# Designing a nanobody against a metallo-hydrolase

The target was an MBL fold metallo-hydrolase from Solirubrobacterales, and the starting binder was a 121-residue nanobody. All structures and binding effects here were computed, not measured.

Target sequence: MQTIADGVILLPLAPRFGLNAYLIDDTVLVDTGMPFHHGRIRRLLEGRRLDRIVLTHAHIDHAGTVAHTSADHGAEVLCGAADLADLAAGVSPPIRLGQPLNPVQRAIVRYRPIRAVELKDGAEVGGGFVAVATRGHTPGHMSLWRESDRVLIAGDALFGVSTRLRTGVFPPPKVDQPDPESCRRSIQRLAELRPEIIAFGHGPPLVLDAAHQLSALNAALR

Starting nanobody: QVQLVESGGGLVQPGGSLRLSCAASGIDGDILAMGWYRQAPGKQRELVARSIFGEIIEYADSVKGRFTISRDNDKSTVYLQMNSLKPEDTAVYYCNILEIDYVSSRLTDSWGQGTQVTVSS

A model of the two together, with the target as the first chain:
């Protein structure tokens, strides 16, 4: 566990920041890992009571324990409108663009369904964070933004690690962009916020020159 | 590179028992599923048992109540306990592992080379 900003704790779920969740003010969980992370999440949350779970999106590696974790705490679940149907079905959107899943893979990339409440653009979620619509990686993808200290929890709208395992700030891998134009627009929207800290679903948090690095990425994508 | 080493196959009389093991090594990602499939002569490979996320267990109808899948998470080993064996269970049994790499979003199936189970009537 790592404190990255006031009231914001990074919960590492895979080695080398391969997969992250976040805790805000000990009461709001952002993302829930893979289905097999339930035990790990329970241990990381020991002694805490969640009011709310916010999902950045409905992919299995972010929504995997949402039903179990919500039941453990009686926590309300929020997610962007365009991802709600996938959550209700417990079906991950395609993990990899352009490559069909074989029948074994299709049988496996499912998780326990849950009905969530719509998270709207601009909605307050706790700890001073508001939701920012950042569709593209999934149709309902949401990032969280805190203006007072300029902390961005990007989800998968941005990656903190490249496919070559270099750390920094990157777009989602091309295969993870089913709507590349929306991904680009979302990155532009996030760059305009000029965050001082960027926390990712994948990769270590960026705390050095974050606004300048994101601005440079945005300029390169034009 | 993932390596799967199956063991525990052999010749057994009807009504007997065998325990198959599959030891996995070289895993770089997270394991989403581990399981056993089988292929009898002249037949397609079919699911026997699998453990999904270490929580969801699925069995073929033909083996329910007779076969049990279990897992040793510390050693990345999956077992298939086969009781009340029938001649119809004669097949090559294959171990399968499905992995995910979160950064590349790559799903990778790995298969063992198989172990023969023969139930002699």
């Amino acid at each position: 566990m790592q404190t990255i900003a006031d009231g914001v704790i990074l919960l590492p779920l895979a080695p080398r920041f391969g997969l992250n969740a976040y805790l805000i003010d000990d009461t709001v969980l952002v993302d829930t890992g893979m289905p097999f992370h339930h035990g790990r999440i329970r241990r990381l949350l020991e002694g805490r009571r969640l009011d709310r779970i916010v999902l950045t999106h409905a992919h299995i590696d972010h929504a995997g324990t949402v039903a179990h974790t919500s039941a453990d705490h009686g926590a309300e679940v929020l997610c962007g409108a365009a991802d709600l149907a996938d959550l209700a079905a417990g079906v991950s959107p395609p993990i990899r663009l352009g490559q069909p899943l074989n029948p074994v893979q299709r049988a496996i990339v499912r998780y326990r369904p849950i009905r969530a409440v719509e998270l709207k653009d601009g909605a307050e979620v706790g700890g001073g964070f508001v939701a920012v619509a950042t569709r593209g990686h999934t149709p309902g993808h949401m990032s969280l933004w805190r203006e007072s200290d300029r902390v961005l929890i990007a989800g998968d709208a941005l990656f903190g690690v490249s496919t070559r395992l270099r750390t920094g700030v990157f777009p989602p891998p091309k295969v993870d962009q089913p709507d590349p134009e929306s991904c680009r627009r979302s990155i532009q929207r996030l760059a305009e916020l000029r965050p001082e800290i960027i926390a990712f679903g994948h990769g270590p948090p960026l705390v050095l020159d974050a606004a300048h690095q994101l601005s440079a990425l945005n300029a390169a994508l034009r | 590179q993932v390596q799967l080493v199956e063991s525990g196959g052999g010749l057994v009389q009807p009504g007997g028992s065998l325990r198959l093991s599959c030891a996995a090594s070289g895993i770089d990602g997270d394991i989403l599923a581990m399981g056993w499939y089988r292929q009898a002569p002249g037949k397609q490979r079919e699911l026997v048992a699998r453990s999904i996320f270490g929580e969801i267990i699925e069995y073929a109808d033909s083996v329910k109540g007779r076969f049990t899948i279990s897992r040793d998470n510390d050693k990345s080993t999956v077992y298939l306990q086969m009781n009340s064996l029938k001649p119809e269970d004669t097949a090559v049994y294959y171990c399968n592992i499905l992995e995910i790499d979160y950064v590349s979003s790559r799903l990778t199936d790995s298969w063992g080379q198989g172990t023969q189970v023969t139930v002699s009537s």

Numbering is sequential along each chain, rather than following an antibody scheme.

CDR3 lay against the target's loops: Y102 packed on target A14, G18, L19, M34 and D61, V103 touched target V161, and S105 hydrogen-bonded to target D176. Binder A33, I52 and L98 met I108 in a target helix, while binder D30 rested on target F36.

## Trial 1: A33L+S105L

The pair ranked worse than the starting design and was dropped. A33 in CDR1 had packed on target I108, and S105 had hydrogen-bonded to target D176. Leucine adds bulk at both sites and cannot keep that bond, but the variant had no reliable pose to show which mattered.

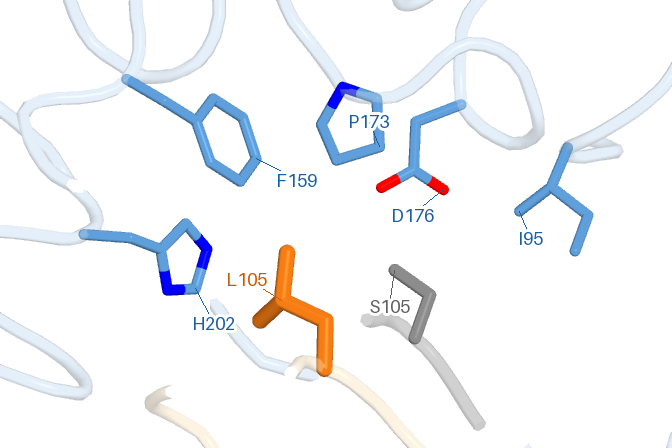
S105L near target D176 and H202, with the old side chain gray, the new one orange and target residues blue. Here and below, any dashes link polar atoms that lie close in one sampled model; the discussion ignores those that don't recur across predictions.

## Trial 2: D30I+I52F

Computed binding went down, so the starting design stayed. D30 in CDR1 had lain against target F36, and I52 in CDR2 against target I108. The model could not place the variant with confidence: added hydrophobicity was not enough, even beside nonpolar partners.

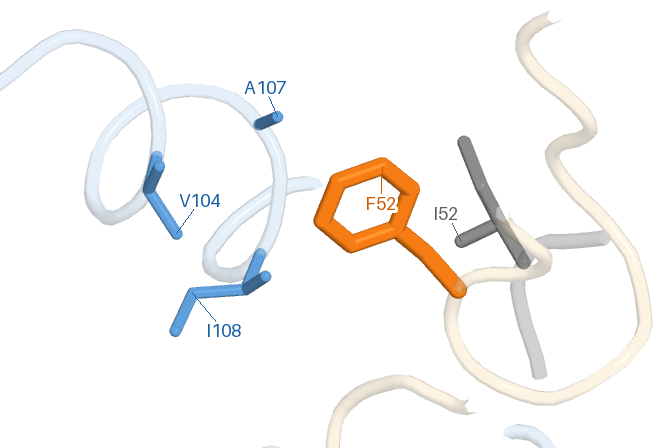
I52F beside target V104, A107 and I108.

## Trial 3: S104P+S105M

This CDR3 pair outperformed the start in silico and became the best design so far. S104 had only grazed target V175, whereas P104 packed on target T163. M105 traded the hydrogen bond to target D176 for packing on target D61, and binder V103 gained target F159 and H202. Proline restricts the backbone and methionine is long and adaptable, so together they may have seated the loop more snugly.

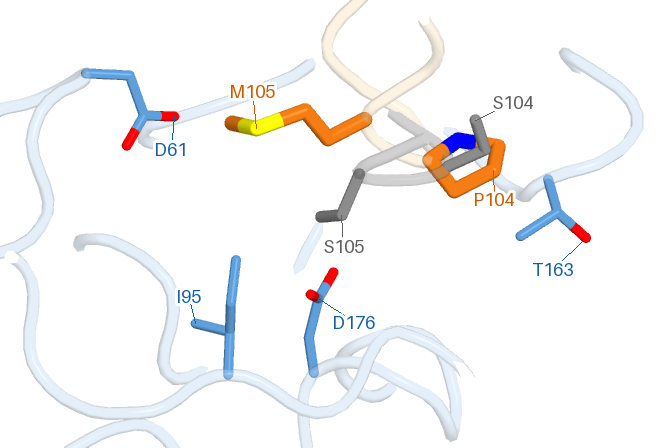
S104P+S105M with target D61, T163 and D176.

## Trial 4: Y102T+V103I+P104G

The predicted effect was strongly negative, and the set was discarded. Y102 had been surrounded by target A14, G18, L19, M34, D61 and H202, with V103 on target F159, V161 and H202, and P104 on target T163. No dependable pose remained. Threonine may have left the ring's space empty, and glycine may have loosened the loop.

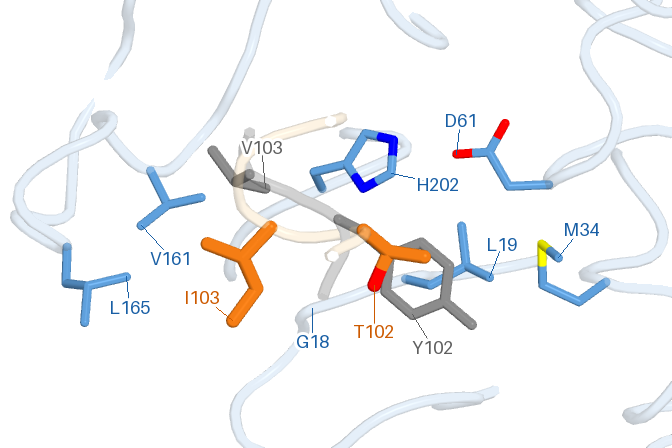
Y102T+V103I among target L19, M34, V161 and H202.

## Trial 5: I52L+P104H

These substitutions ranked far worse and were not kept. I52 had by now only brushed target I108, while P104 packed on target T163. The variant's placement was uncertain, but losing proline's backbone restraint is one possible explanation.

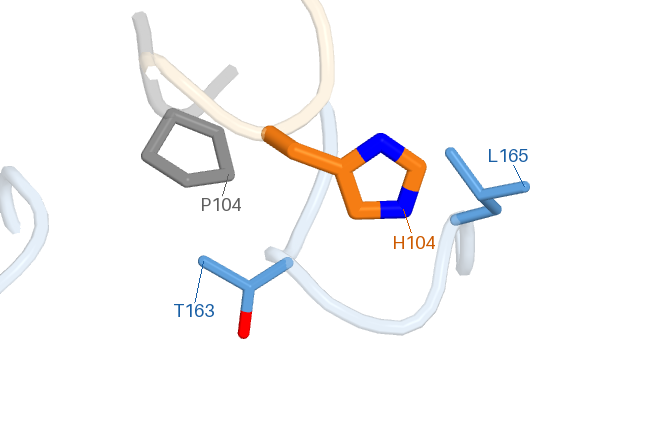
P104H near target T163 and L165.

## Trial 6: I52L+I56L+V103P

Computed binding fell sharply, leaving the trial 3 design in place. In CDR2, I52 had made slight contact with target I108 and I56 had no stable partner. V103 had been more engaged, on target F159, V161 and H202. Proline there might distort CDR3, though the variant gave no trustworthy pose, and I52L, shared with trial 5, could also be responsible.

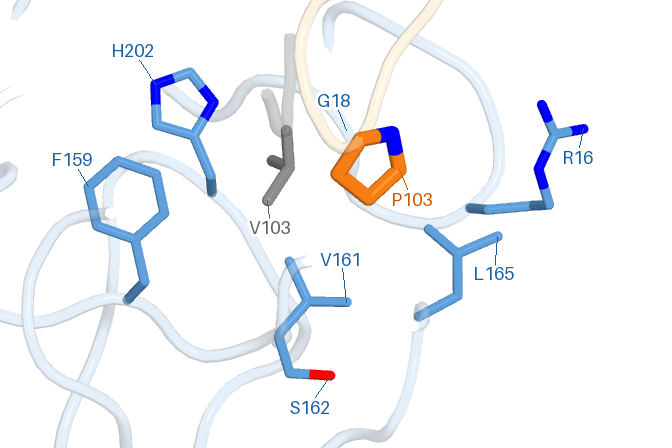
V103P beside target F159, V161 and H202.

## Trial 7: R50Y+F53W+Y102F

The trio underperformed in silico and was set aside. In CDR2, Y50 packed on target V104, which arginine had hardly reached, and W53 kept target P35, F36, I60 and I108 but lost target M34. F102 retained all of tyrosine's partners, and binder I100 gained packing on target F36. The missing hydroxyl or the bulkier CDR2 may have been costly, but the contacts do not settle it.

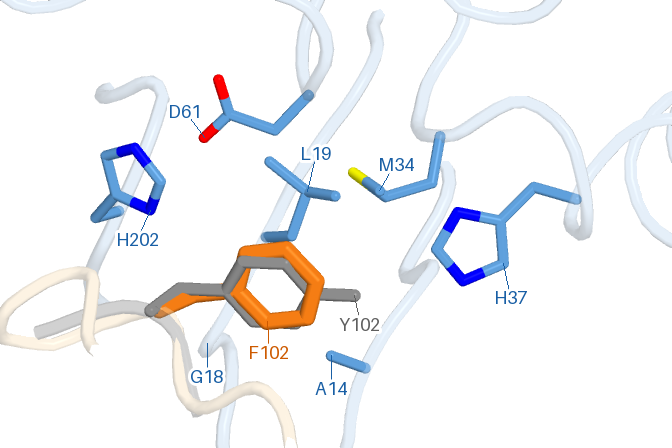
Y102F among target L19, M34, D61 and H202.

## Trial 8: F53V+Y102W+V103Q

This set was predicted to be strongly deleterious and was dropped. F53 had covered target M34, P35, F36, I60 and I108, while Y102 and V103 sat among the target's loops. No convincing pose emerged. Tryptophan may be too large for tyrosine's site, and polar glutamine may suit target F159 and V161 poorly.

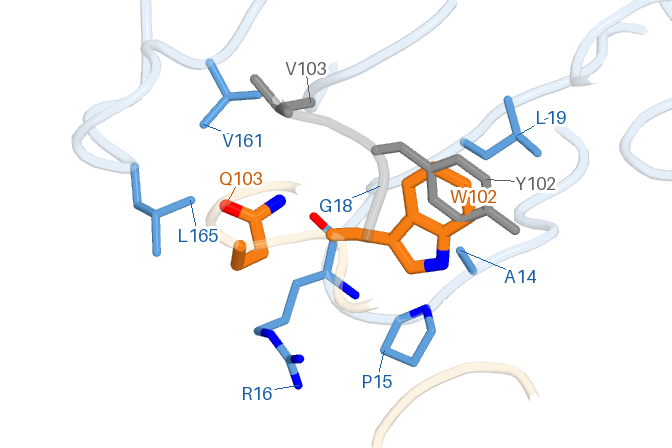
Y102W+V103Q laid onto the earlier design's pose, near target A14, L19 and V161.

## Trial 9: I31V+V103I

The pair was predicted to be neutral, so it was not adopted. Position 31 in CDR1 skimmed target F36 with either side chain, and I103 kept valine's contacts with target F159, V161 and H202. This apparent tolerance suggests that V103I was not the main problem in trial 4.

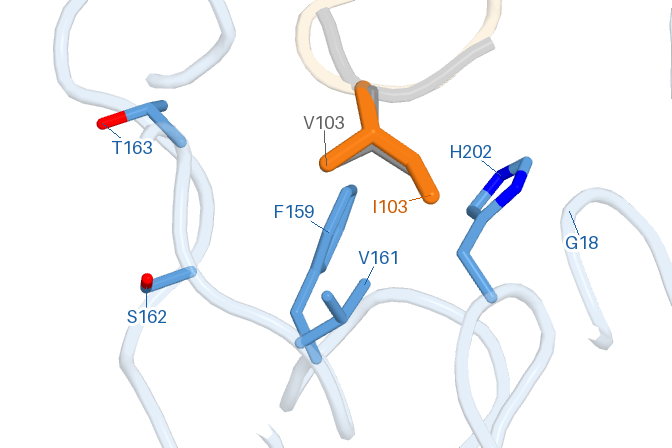
V103I against target F159, V161 and H202.

## Trial 10: D28S+R50E+Y102S

The variant ranked far worse and was discarded. D28 in CDR1 had formed a salt bridge with target R16, R50 had lightly touched target V104, and Y102 had filled its site by target L19 and M34. The new pose was unreliable. Removing a charge pair, reversing a charge and losing a ring could each have contributed.

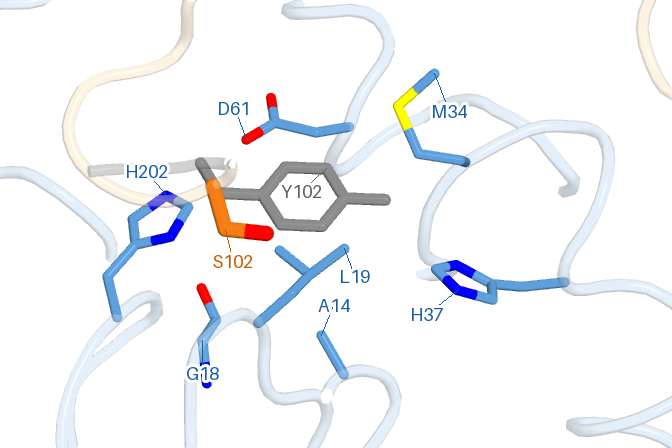
Y102S near target L19, M34, D61 and H202.

## Trial 11: I100L

Computed binding went up, and this became the best design so far. I100 in CDR3 had scarcely reached target M34 and F36, whereas L100 packed on both. Binder V103 gained target T163 and M105 gained target I60, although F53 lost target P35 and I60. Here the credit belongs to one substitution. Leucine branches farther from the backbone than isoleucine, which probably fitted this nonpolar patch better.

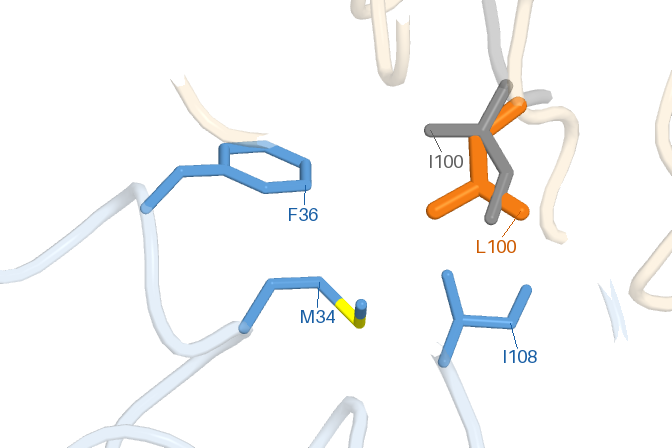
I100L with target M34, F36 and I108.

## Trial 12: L32W+F53M+Y102V

The predicted effect was large and negative, so the trial 11 design stood. L32 in CDR1 had packed on target F36 and I108, F53 on target F36, and Y102 in its usual site. The variant could not be positioned reliably. Tryptophan may have crowded the helices, and valine probably could not fill tyrosine's space.

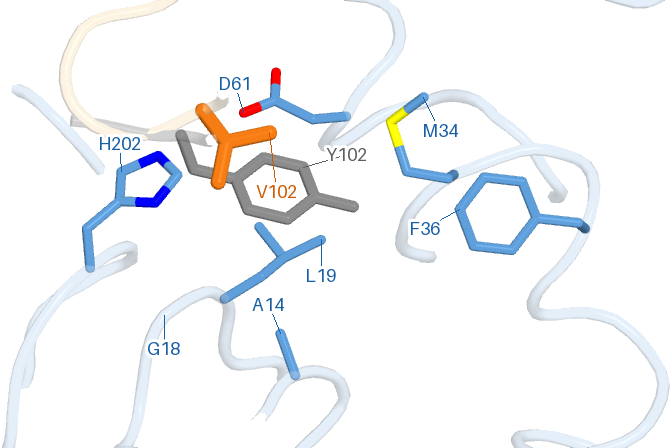
Y102V among target L19, M34, D61 and H202.

## Trial 13: G29T+I56T+R106K

These substitutions ranked better and were all carried forward. Position 29 in CDR1 still only brushed target P15, and binder positions 56 and 106 had no lasting contact before or after. Elsewhere, binder L32 gained target A107, binder E55 formed a salt bridge with the target's R106, and M105 lost target I60. Any benefit therefore seems indirect.

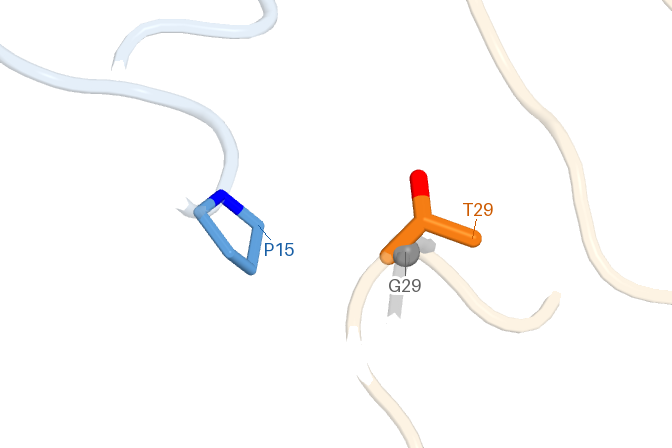
G29T beside target P15.

## Trial 14: T29F+M34T

The pair underperformed in silico and was not retained. F29 exchanged a faint contact with target P15 for an equally faint one with target R16. The binder's own position 34 had no steady partner either way, but binder L32 lost target F36. The ring found little to pack on, and either substitution may have shifted CDR1.

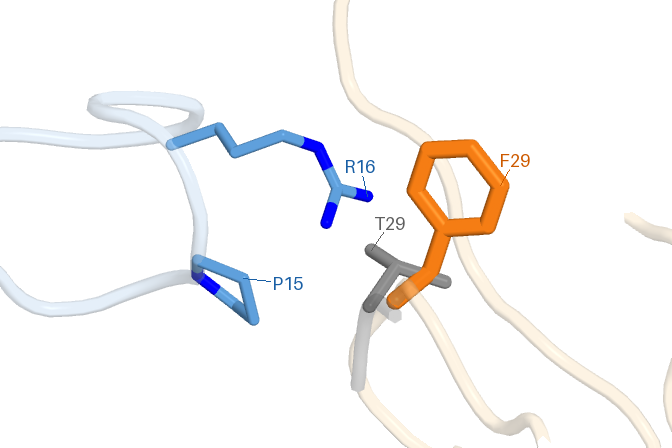
T29F near target P15 and R16.

## Trial 15: F53A+I57L+L107I

The set was predicted to be beneficial and was kept. A53 still packed on target F36, I107 in CDR3 still packed on target I108, and position 57 in CDR2 remained without a stable partner. Binder L32 lost target F36 and A107, and the E55 salt bridge disappeared. These contacts do not explain the gain, but the ring at 53 appeared dispensable in this setting.

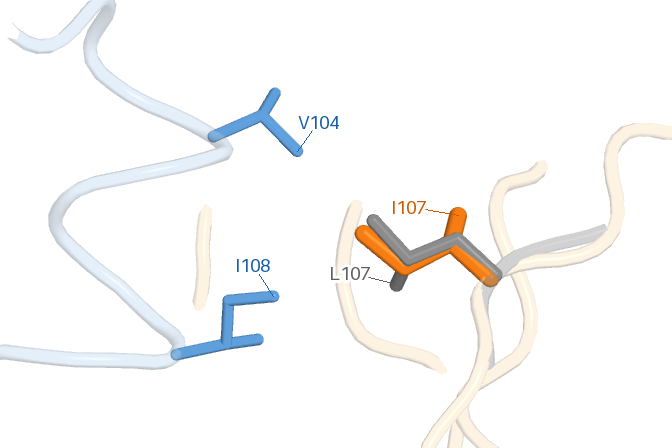
L107I with target V104 and I108.

## The final design

The trial 15 design was the best overall. It ranked far better than the start and had a confidently predicted interface. It carried G29T+F53A+I56T+I57L+I100L+S104P+S105M+R106K+L107I.

Final nanobody: QVQLVESGGGLVQPGGSLRLSCAASGIDTDILAMGWYRQAPGKQRELVARSIAGETLEYADSVKGRFTISRDNDKSTVYLQMNSLKPEDTAVYYCNILELDYVPMKITDSWGQGTQVTVSS

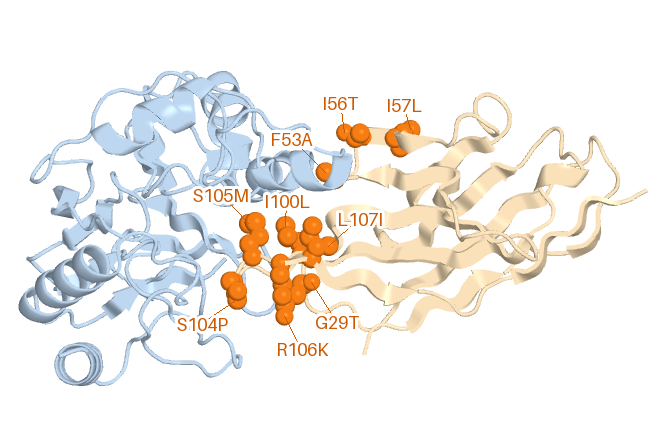
The final complex, with the target pale blue, the binder pale orange and side chains that differ from the start as orange spheres.

## What this target wants from a binder

The predictions favor a closely fitted, largely nonpolar CDR3. They point to tyrosine at 102, against target A14, L19, M34, D61 and H202, and valine or isoleucine at 103, against target F159, V161 and H202. Leucine at 100, on target M34, F36 and I108, had the clearest individual support. Proline at 104 and methionine at 105 were favored as a pair, finally resting on target P173 and V175, and on target D61, respectively.

Around this core, the predictions favor aliphatic side chains at binder 32, 52, 98 and 107, facing the helical stretch from target P103 to I108. Alanine sufficed at 53. Binder D28 and D30 supplied hydrogen bonds to target R16 and H37, the first involving backbone.

The predictions argue against replacing Y102, P104 or I52, and against indiscriminately adding bulk to CDR1 and CDR2. Each such change came with other substitutions, however, so these warnings remain inferences.